Researcher: The site's most distinctive residue is a tyrosine on a strand, amid a largely helical surface. The target is a putative response regulator from Methanocella.

Target: MARTSRKLILITDDEPDVADVIAEKLESIGYRTLKAHSGAECIEMARKSHPDLLFLDIRMEPMNGWEVADAMKNDGNLRDIPVIMVTGVELTLRDIMDRAHLIENYIMKSDASLDKLREAVEDVLTAKTDVERIMGMAGKSGVQKEMLTELKDRYLRKFTQYRSLKKKYSLYSQMYGENGGEQSTAMLSSLKKGLEQQAEDLSHIEKMLMATQPVKRAKRPKKKI

Starting minibinder, with three helices: DLDEELQKLKRKLRKAVKEAKAGDSESVEEIARILQEIPKLLEKYGYSPEQVAQVIFNIMTFI

Co-folded model of the target and the binder:
Amino acid sequence: MARTSRKLILITDDEPDVADVIAEKLESIGYRTLKAHSGAECIEMARKSHPDLLFLDIRMEPMNGWEVADAMKNDGNLRDIPVIMVTGVELTLRDIMDRAHLIENYIMKSDASLDKLREAVEDVLTAKTDVERIMGMAGKSGVQKEMLTELKDRYLRKFTQYRSLKKKYSLYSQMYGENGGEQSTAMLSSLKKGLEQQAEDLSHIEKMLMATQPVKRAKRPKKKI
Amino acid sequence: DLDEELQKLKRKLRKAVKEAKAGDSESVEEIARILQEIPKLLEKYGYSPEQVAQVIFNIMTFI
Repeated sequence: MARTSRKLILITDDEPDVADVIAEKLESIGYRTLKAHSGAECIEMARKSHPDLLFLDIRMEPMNGWEVADAMKNDGNLRDIPVIMVTGVELTLRDIMDRAHLIENYIMKSDASLDKLREAVEDVLTAKTDVERIMGMAGKSGVQKEMLTELKDRYLRKFTQYRSLKKKYSLYSQMYGENGGEQSTAMLSSLKKGLEQQAEDLSHIEKMLMATQPVKRAKRPKKKI
Repeated sequence: DLDEELQKLKRKLRKAVKEAKAGDSESVEEIARILQEIPKLLEKYGYSPEQVAQVIFNIMTFI
């Protein structure tokens, strides 16, 4: 009963002082926290508490944060838990190309201000709420639960990333509009095309979600950029 | 090496984005310049246009 009104965030970092600082910041803005100090402990605690969100450090041993994220996405009971990496190192090219699909967001520890953490958490949890509403509108066939879980996970990640890029597009569009040149205009056009592609991808996933329901088609949410 | 060169560009990009959010209009030009350099770097190392686009998208998503 005591936990029903507040979201629970599991923080995993093998440096307890770092986990403590992050937890204090998140608790100051109304979240409950749990702390794990290894990948194995993280997975065990996630199974027991099923947190709403996981903050995960990359550099841990013997199981690093990417291996934890991969293990969670391969576990049907844990794959619906969104992951934000909070780490002291920049993502490598391999991370960007091969592993970005495992996470909803990424924060450098040097950038982990209260405002940055609040924004990242709110973006992901708002997206999760919207995805849950879409799933309710699509109905519940129950026959393909694993497929629905995979589609829900893909939609959540795409939607979160779409919102992040849209915010940046709006910022850059406002700033370039004041100083616009040919190169800035081309960059903005390219970003806008990327946003349009993401919106089409989201719509495609929505159609797949509706196709898995044997009852009358529910009214779809309007697609707005 | 490629990872080192990319990391330098990403650090410059992150700094320029931070300064642009703080209202520094010159940082907008730096952002555009860096976003033109990253594709050139990746192409120099043989990455396809599709791979380049994916890397740029993910960088912009997470910055």

Modeller: That tyrosine is Y106. Residues we number 90 or above are the target's, and those up to 63 are the binder's. Every structure and binding effect here is computed rather than measured. Each design is made from the incumbent, the best so far, and compared with it.

Researcher: How does L6A/Y47F affect the bound state?

Modeller: It is predicted to be destabilised. L6 in helix 1 and Y47 in a loop both rest on the target's L93, with Y47 also reaching M97. The replacements shorten one side chain and remove the other's hydroxyl, but no reliable pose emerges to show which matters.

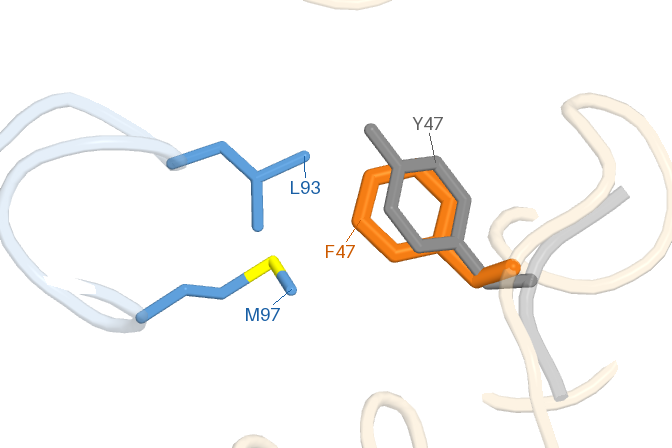
Y47F overlaid on the incumbent's pose near L93 and M97, with the old side chain gray, the new orange and target residues blue. Only one of the repeated predictions is pictured each time, with dashes for its possible hydrogen bonds; the description keeps to bonds found in a majority of the models.

Researcher: What is the expected effect of I31H?

Modeller: Essentially none. I31 in helix 2 lies against Y172. Histidine adds a hydrogen bond to it and touches M187, but the binder's K10 and N58 lose contacts with I96, perhaps offsetting the gain. The incumbent stays.

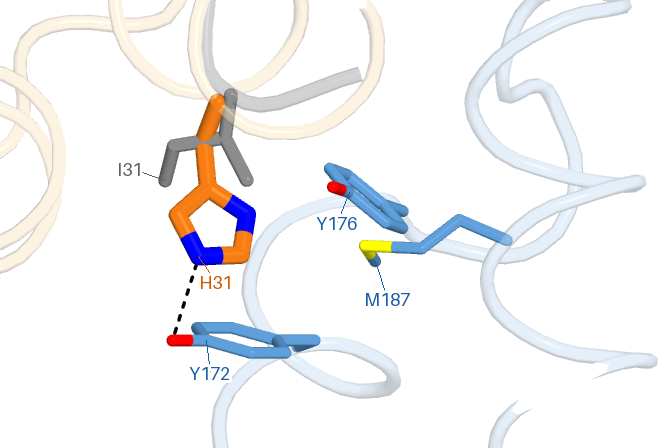
I31H with Y172, Y176 and M187.

Researcher: Is binding lost with F57W/F62Y?

Modeller: Yes, predicted binding declines. In helix 3, F57 meets L165 and Q198, while F62 nestles among L91, A100, I103, N105 and Y106. Extra bulk or a hydroxyl might fit poorly, but the pose is too uncertain to tell.

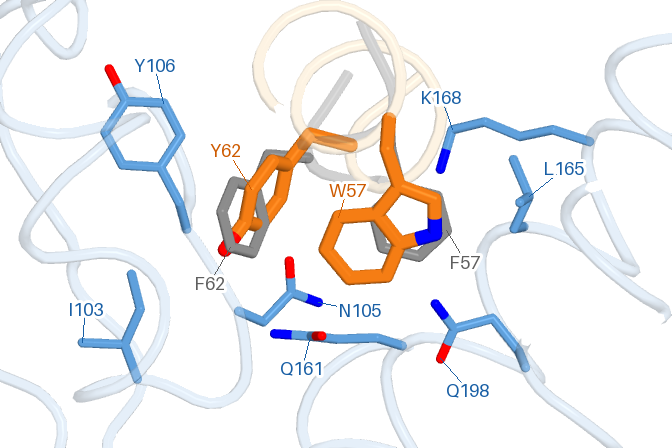
F57W/F62Y overlaid on the incumbent's pose near I103, Y106 and L165.

Researcher: How does N58I/I63V look?

Modeller: Promising: modelled binding improves, and this becomes the incumbent. In helix 3, isoleucine gives up N58's hydrogen bond to the I96 backbone and lies against both I96 and A100, a nonpolar patch that plausibly suits it. The terminal valine also sits more snugly on K168. Either replacement could be responsible.

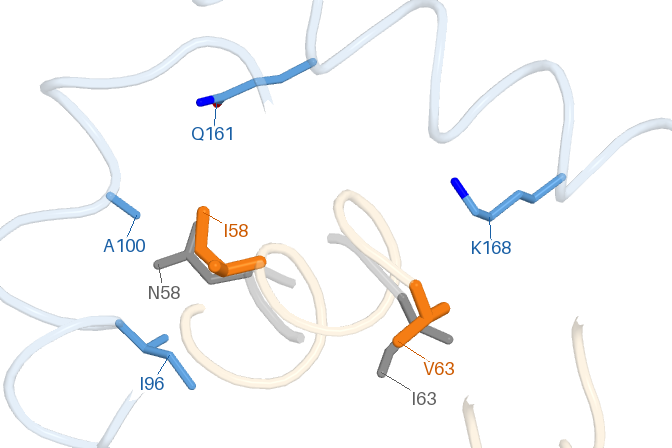
N58I/I63V with I96, A100 and K168.

Researcher: True or false: K21E binds less tightly than the incumbent.

Modeller: False; it is predicted to bind far more tightly and is carried forward. K21 in helix 1 has a salt bridge with E119 but sits near the positive K116. Glutamate loses both interactions and rests on L171. Relief of repulsion from K116 is the likely benefit.

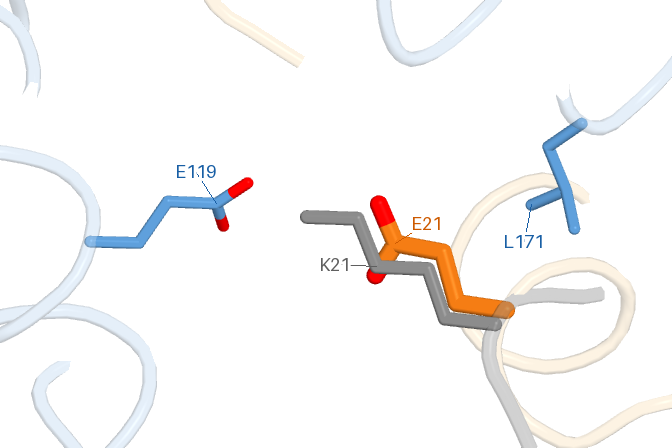
K21E with E119 and L171.

Researcher: What does A32G/M60L do to the bound state?

Modeller: It destabilises the modelled complex. A32 in helix 2 fits against Q183, S184 and M187, and glycine, which also favors helices less, keeps only glancing contact. In helix 3, leucine retains M60's backbone hydrogen bond to K168 but trades Y172 for L165. Both changes could cost something.

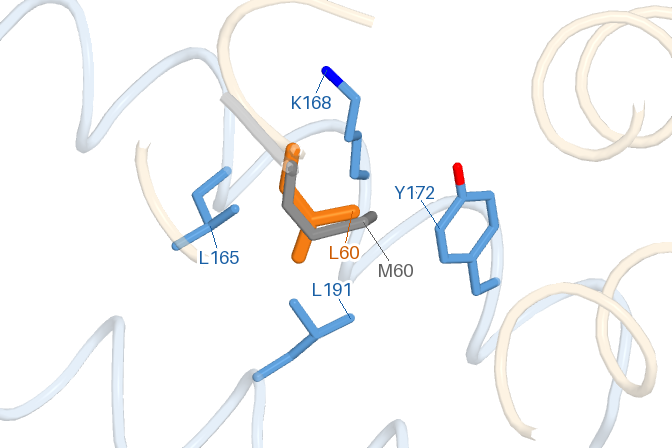
M60L with L165, K168 and Y172.

Researcher: Briefly, what should V28I do?

Modeller: It is expected to leave binding about the same. V28 in helix 2 touches Y172, M175 and Y176. Isoleucine keeps only the first two, so its extra carbon apparently buys nothing. Valine stays.

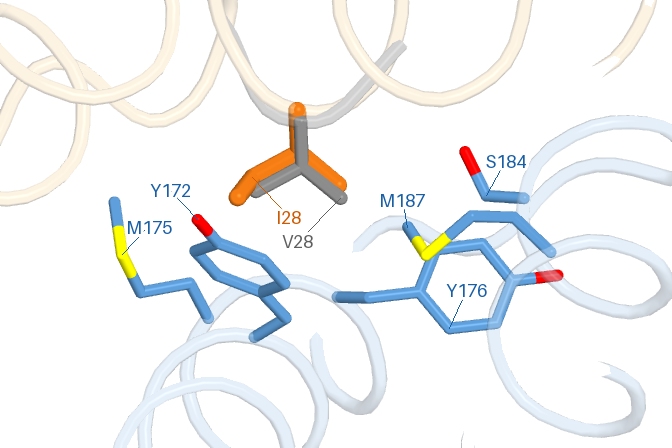
V28I with Y172, M175 and Y176.

Researcher: Does L42A/Q54I lose binding?

Modeller: Yes, predicted binding declines sharply. L42 in helix 2 helps cover L93, while Q54 in helix 3 only grazes I96 and M97. Alanine may leave L93 less well covered, but without a dependable pose that is conjecture.

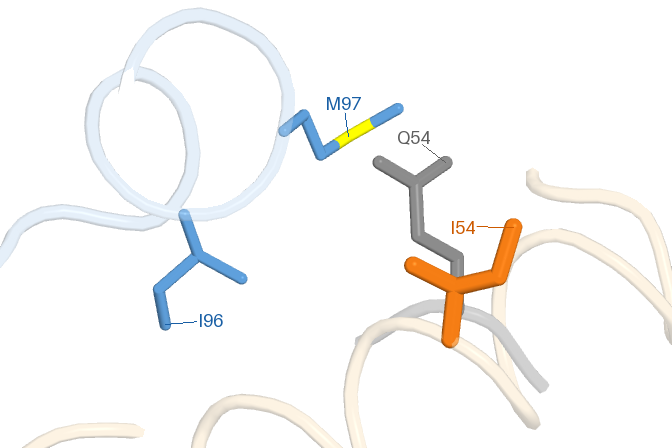
Q54I overlaid on the incumbent's pose near I96 and M97.

Researcher: What is the outlook for L35V?

Modeller: Unremarkable, with computed binding about unchanged. L35 in helix 2 skims M187. Valine meets it more fully, as does the binder's I31, yet the added contact brings no clear benefit. Leucine stays.

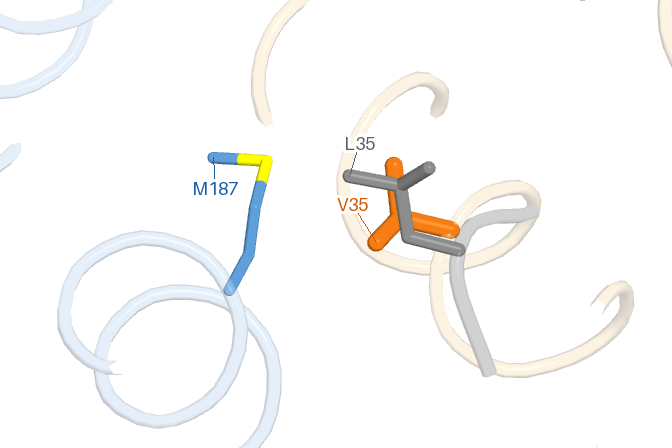
L35V with M187.

Researcher: True or false: F62V weakens binding.

Modeller: True, it is predicted to bind far less tightly. The helix 3 phenylalanine spans L91, I103, N105 and Y106, whereas valine reaches only Y106. It probably leaves the pocket underfilled, and a new salt bridge from the binder's E21 to K116 does not compensate.

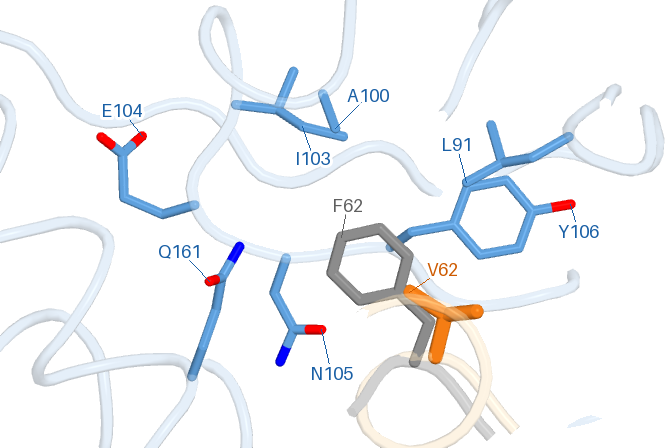
F62V with L91, I103, N105 and Y106.

Researcher: How does the bound state respond to V17M/S25G?

Modeller: It is destabilised in the prediction. In helix 1, methionine turns V17's faint contact with K168 into a fuller one. Glycine largely gives up S25's contact with M175 and may loosen helix 2. With several contacts gained elsewhere, the structure doesn't fully explain the decline.

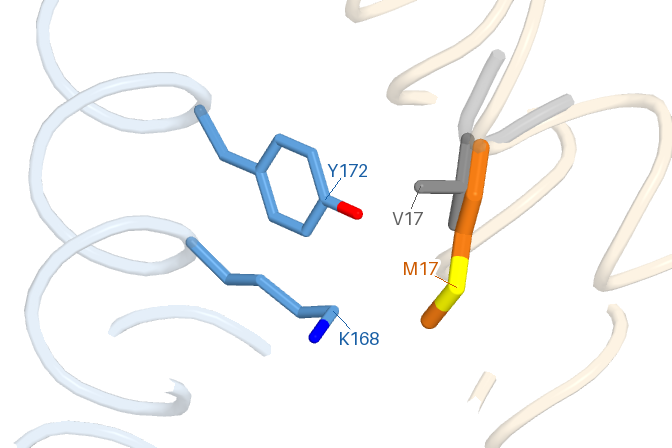
V17M with K168 and Y172.

Researcher: What do you expect from R33H/F57E?

Modeller: It is expected to diminish binding greatly. R33 in helix 2 merely brushes Q183, while F57 lies on L165 and Q198. Putting a charge beside that leucine is the likelier problem, though there is no trustworthy pose and neither replacement is seen alone.

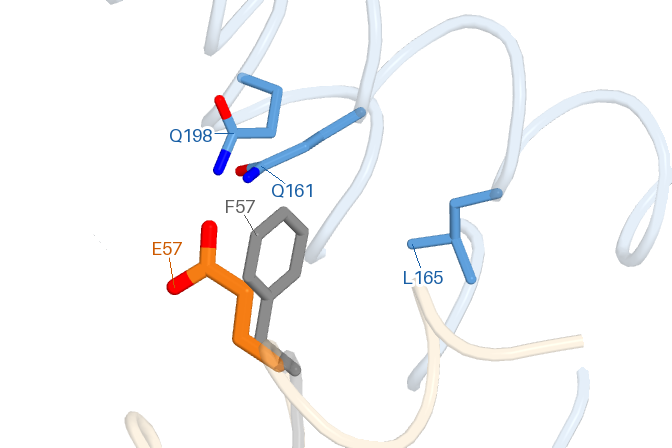
F57E overlaid on the incumbent's pose near Q161, L165 and Q198.

Researcher: Is binding lost with Y47F/F62V?

Modeller: Yes, modelled binding falls steeply. In the loop, F47 keeps L93 but loses M97. V62 touches L91 and Y106 but misses I103 and N105. Since F62V alone causes a large drop, this says little about Y47F.

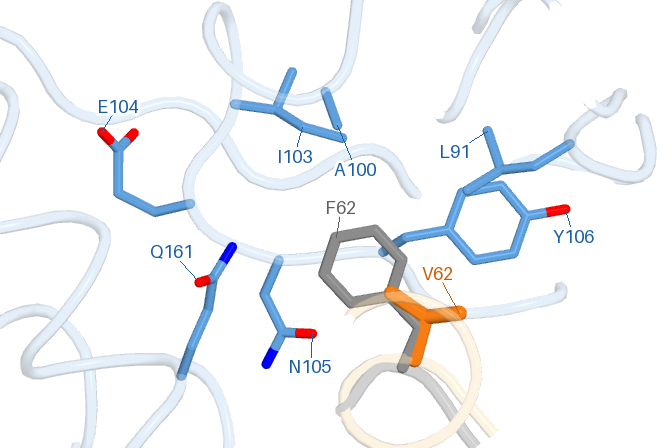
F62V with L91, I103, N105 and Y106.

Researcher: How does I59L/F62W look?

Modeller: Poor; predicted binding deteriorates. In helix 3, leucine nearly loses I59's contact with I96. Tryptophan keeps all of F62's partners and adds A100. The fault could be the looser fit at 59 or a ring too bulky at 62.

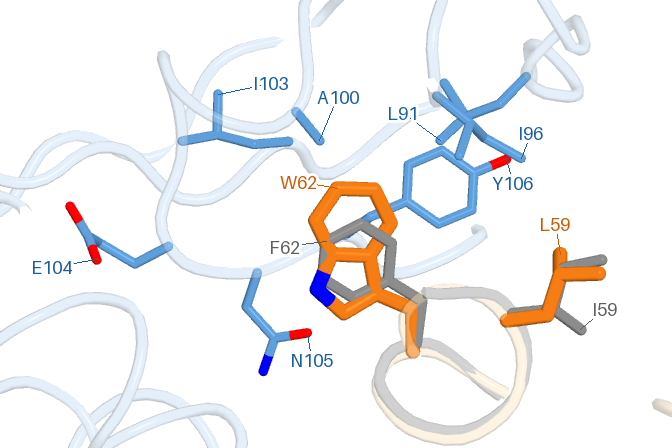
I59L/F62W with L91, I96, A100, I103 and Y106.

Researcher: True or false: L2I/K10I binds less tightly.

Modeller: False; it is predicted to bind far more tightly and becomes the incumbent. Both positions are in helix 1. I2 rests on L93 as L2 does. I10 hardly touches I96 and gives up K10's salt bridge with E90 and hydrogen bond to the L91 backbone. Meanwhile, the binder's R11 replaces R14 in pairing with E90, and D3 gains contact with T92. The helix may settle better, but the replacements' own contacts don't explain the gain.

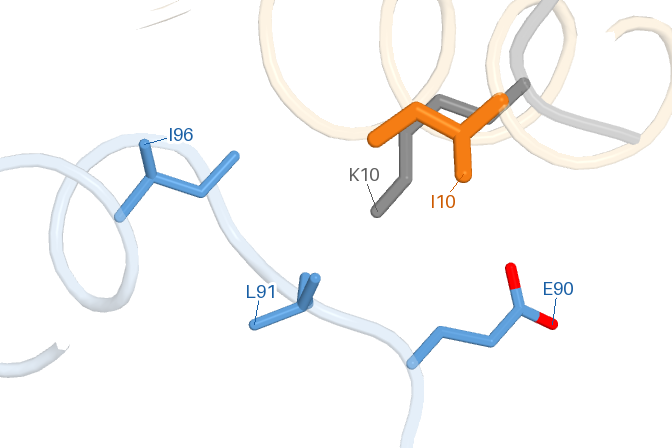
K10I with E90, L91 and I96.

Researcher: What is the impact of D3Y/V28L on the bound state?

Modeller: It is predicted to be strongly destabilised. D3 in helix 1 touches T92 and hydrogen-bonds to the L93 backbone, whereas tyrosine only leans on L93. L28 keeps valine's partners and adds a backbone hydrogen bond to Y176. That points toward losing D3, without proving it.

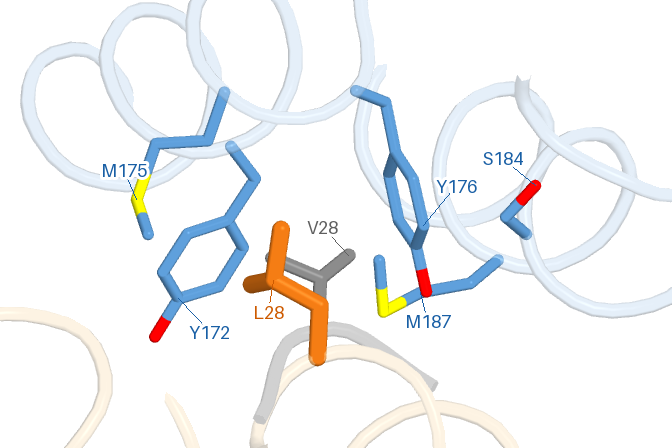
V28L with Y172, M175 and Y176.

Researcher: In short, what is the expected effect of D3I/L6Y?

Modeller: It is expected to diminish binding severely. In helix 1, I3 makes no lasting target contact, while Y6 keeps L93 and adds T92. Again D3's hydrogen bond disappears, suggesting that a small polar side chain suits this exposed backbone, though the larger ring at 6 could also interfere.

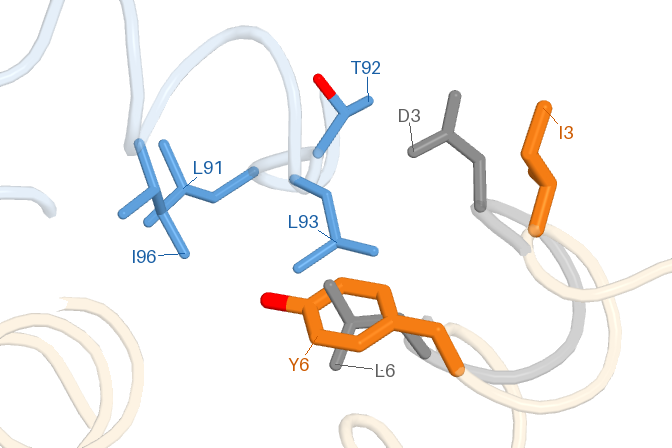
D3I/L6Y with L91, T92 and L93.

Researcher: Does binding suffer with Q7A/E21D?

Modeller: Yes, computed binding declines. Q7 in helix 1 lies against E90 and hydrogen-bonds to the L91 backbone, a bond alanine's side chain cannot make. Along the same helix, aspartate escapes E21's proximity to the negative E119 but scarcely reaches L171. Either shortening could contribute.

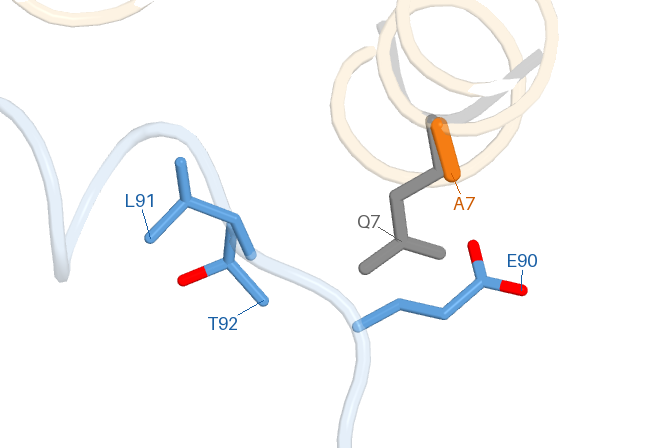
Q7A with E90, L91 and T92.

Researcher: Which design is best overall, and what does this target want?

Modeller: The best carries L2I/K10I/K21E/N58I/I63V. It is predicted to bind far better than the start, with a confidently modelled interface.

Final sequence: DIDEELQKLIRKLRKAVKEAEAGDSESVEEIARILQEIPKLLEKYGYSPEQVAQVIFIIMTFV

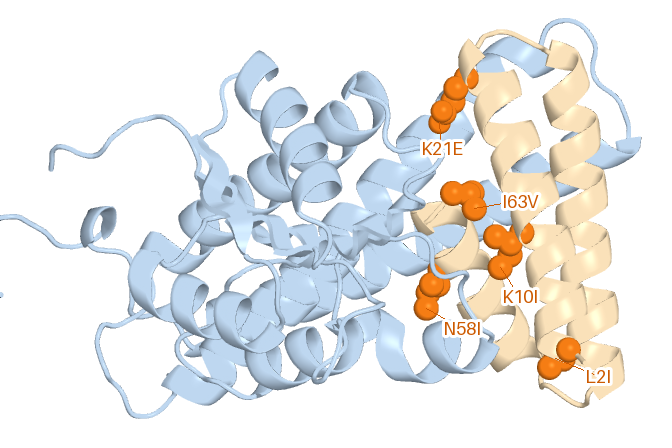
The final complex, with the target pale blue, the binder pale orange and side chains that differ from the start as orange spheres.

The predictions favor phenylalanine at binder position 62, filling the pocket beside the target's I103 and Y106, and glutamate over lysine at 21, near K116. These have the clearest support, from single replacements.

Paired replacements suggest keeping nonpolar cover over L93, I96, M97 and A100, from binder positions 2, 6, 42, 47, 58 and 59, with F57 against L165. They also favor isoleucine at 10, alongside I2, and polar D3 and Q7 to hydrogen-bond with the target's backbone. Helix 2 tolerates modest changes at 28, 31 and 35, facing Y172, M175 and M187.

The models argue against shrinking F62 and, less certainly, against charge at 57, glycine in helix 2 and bulky hydrophobic side chains in place of D3.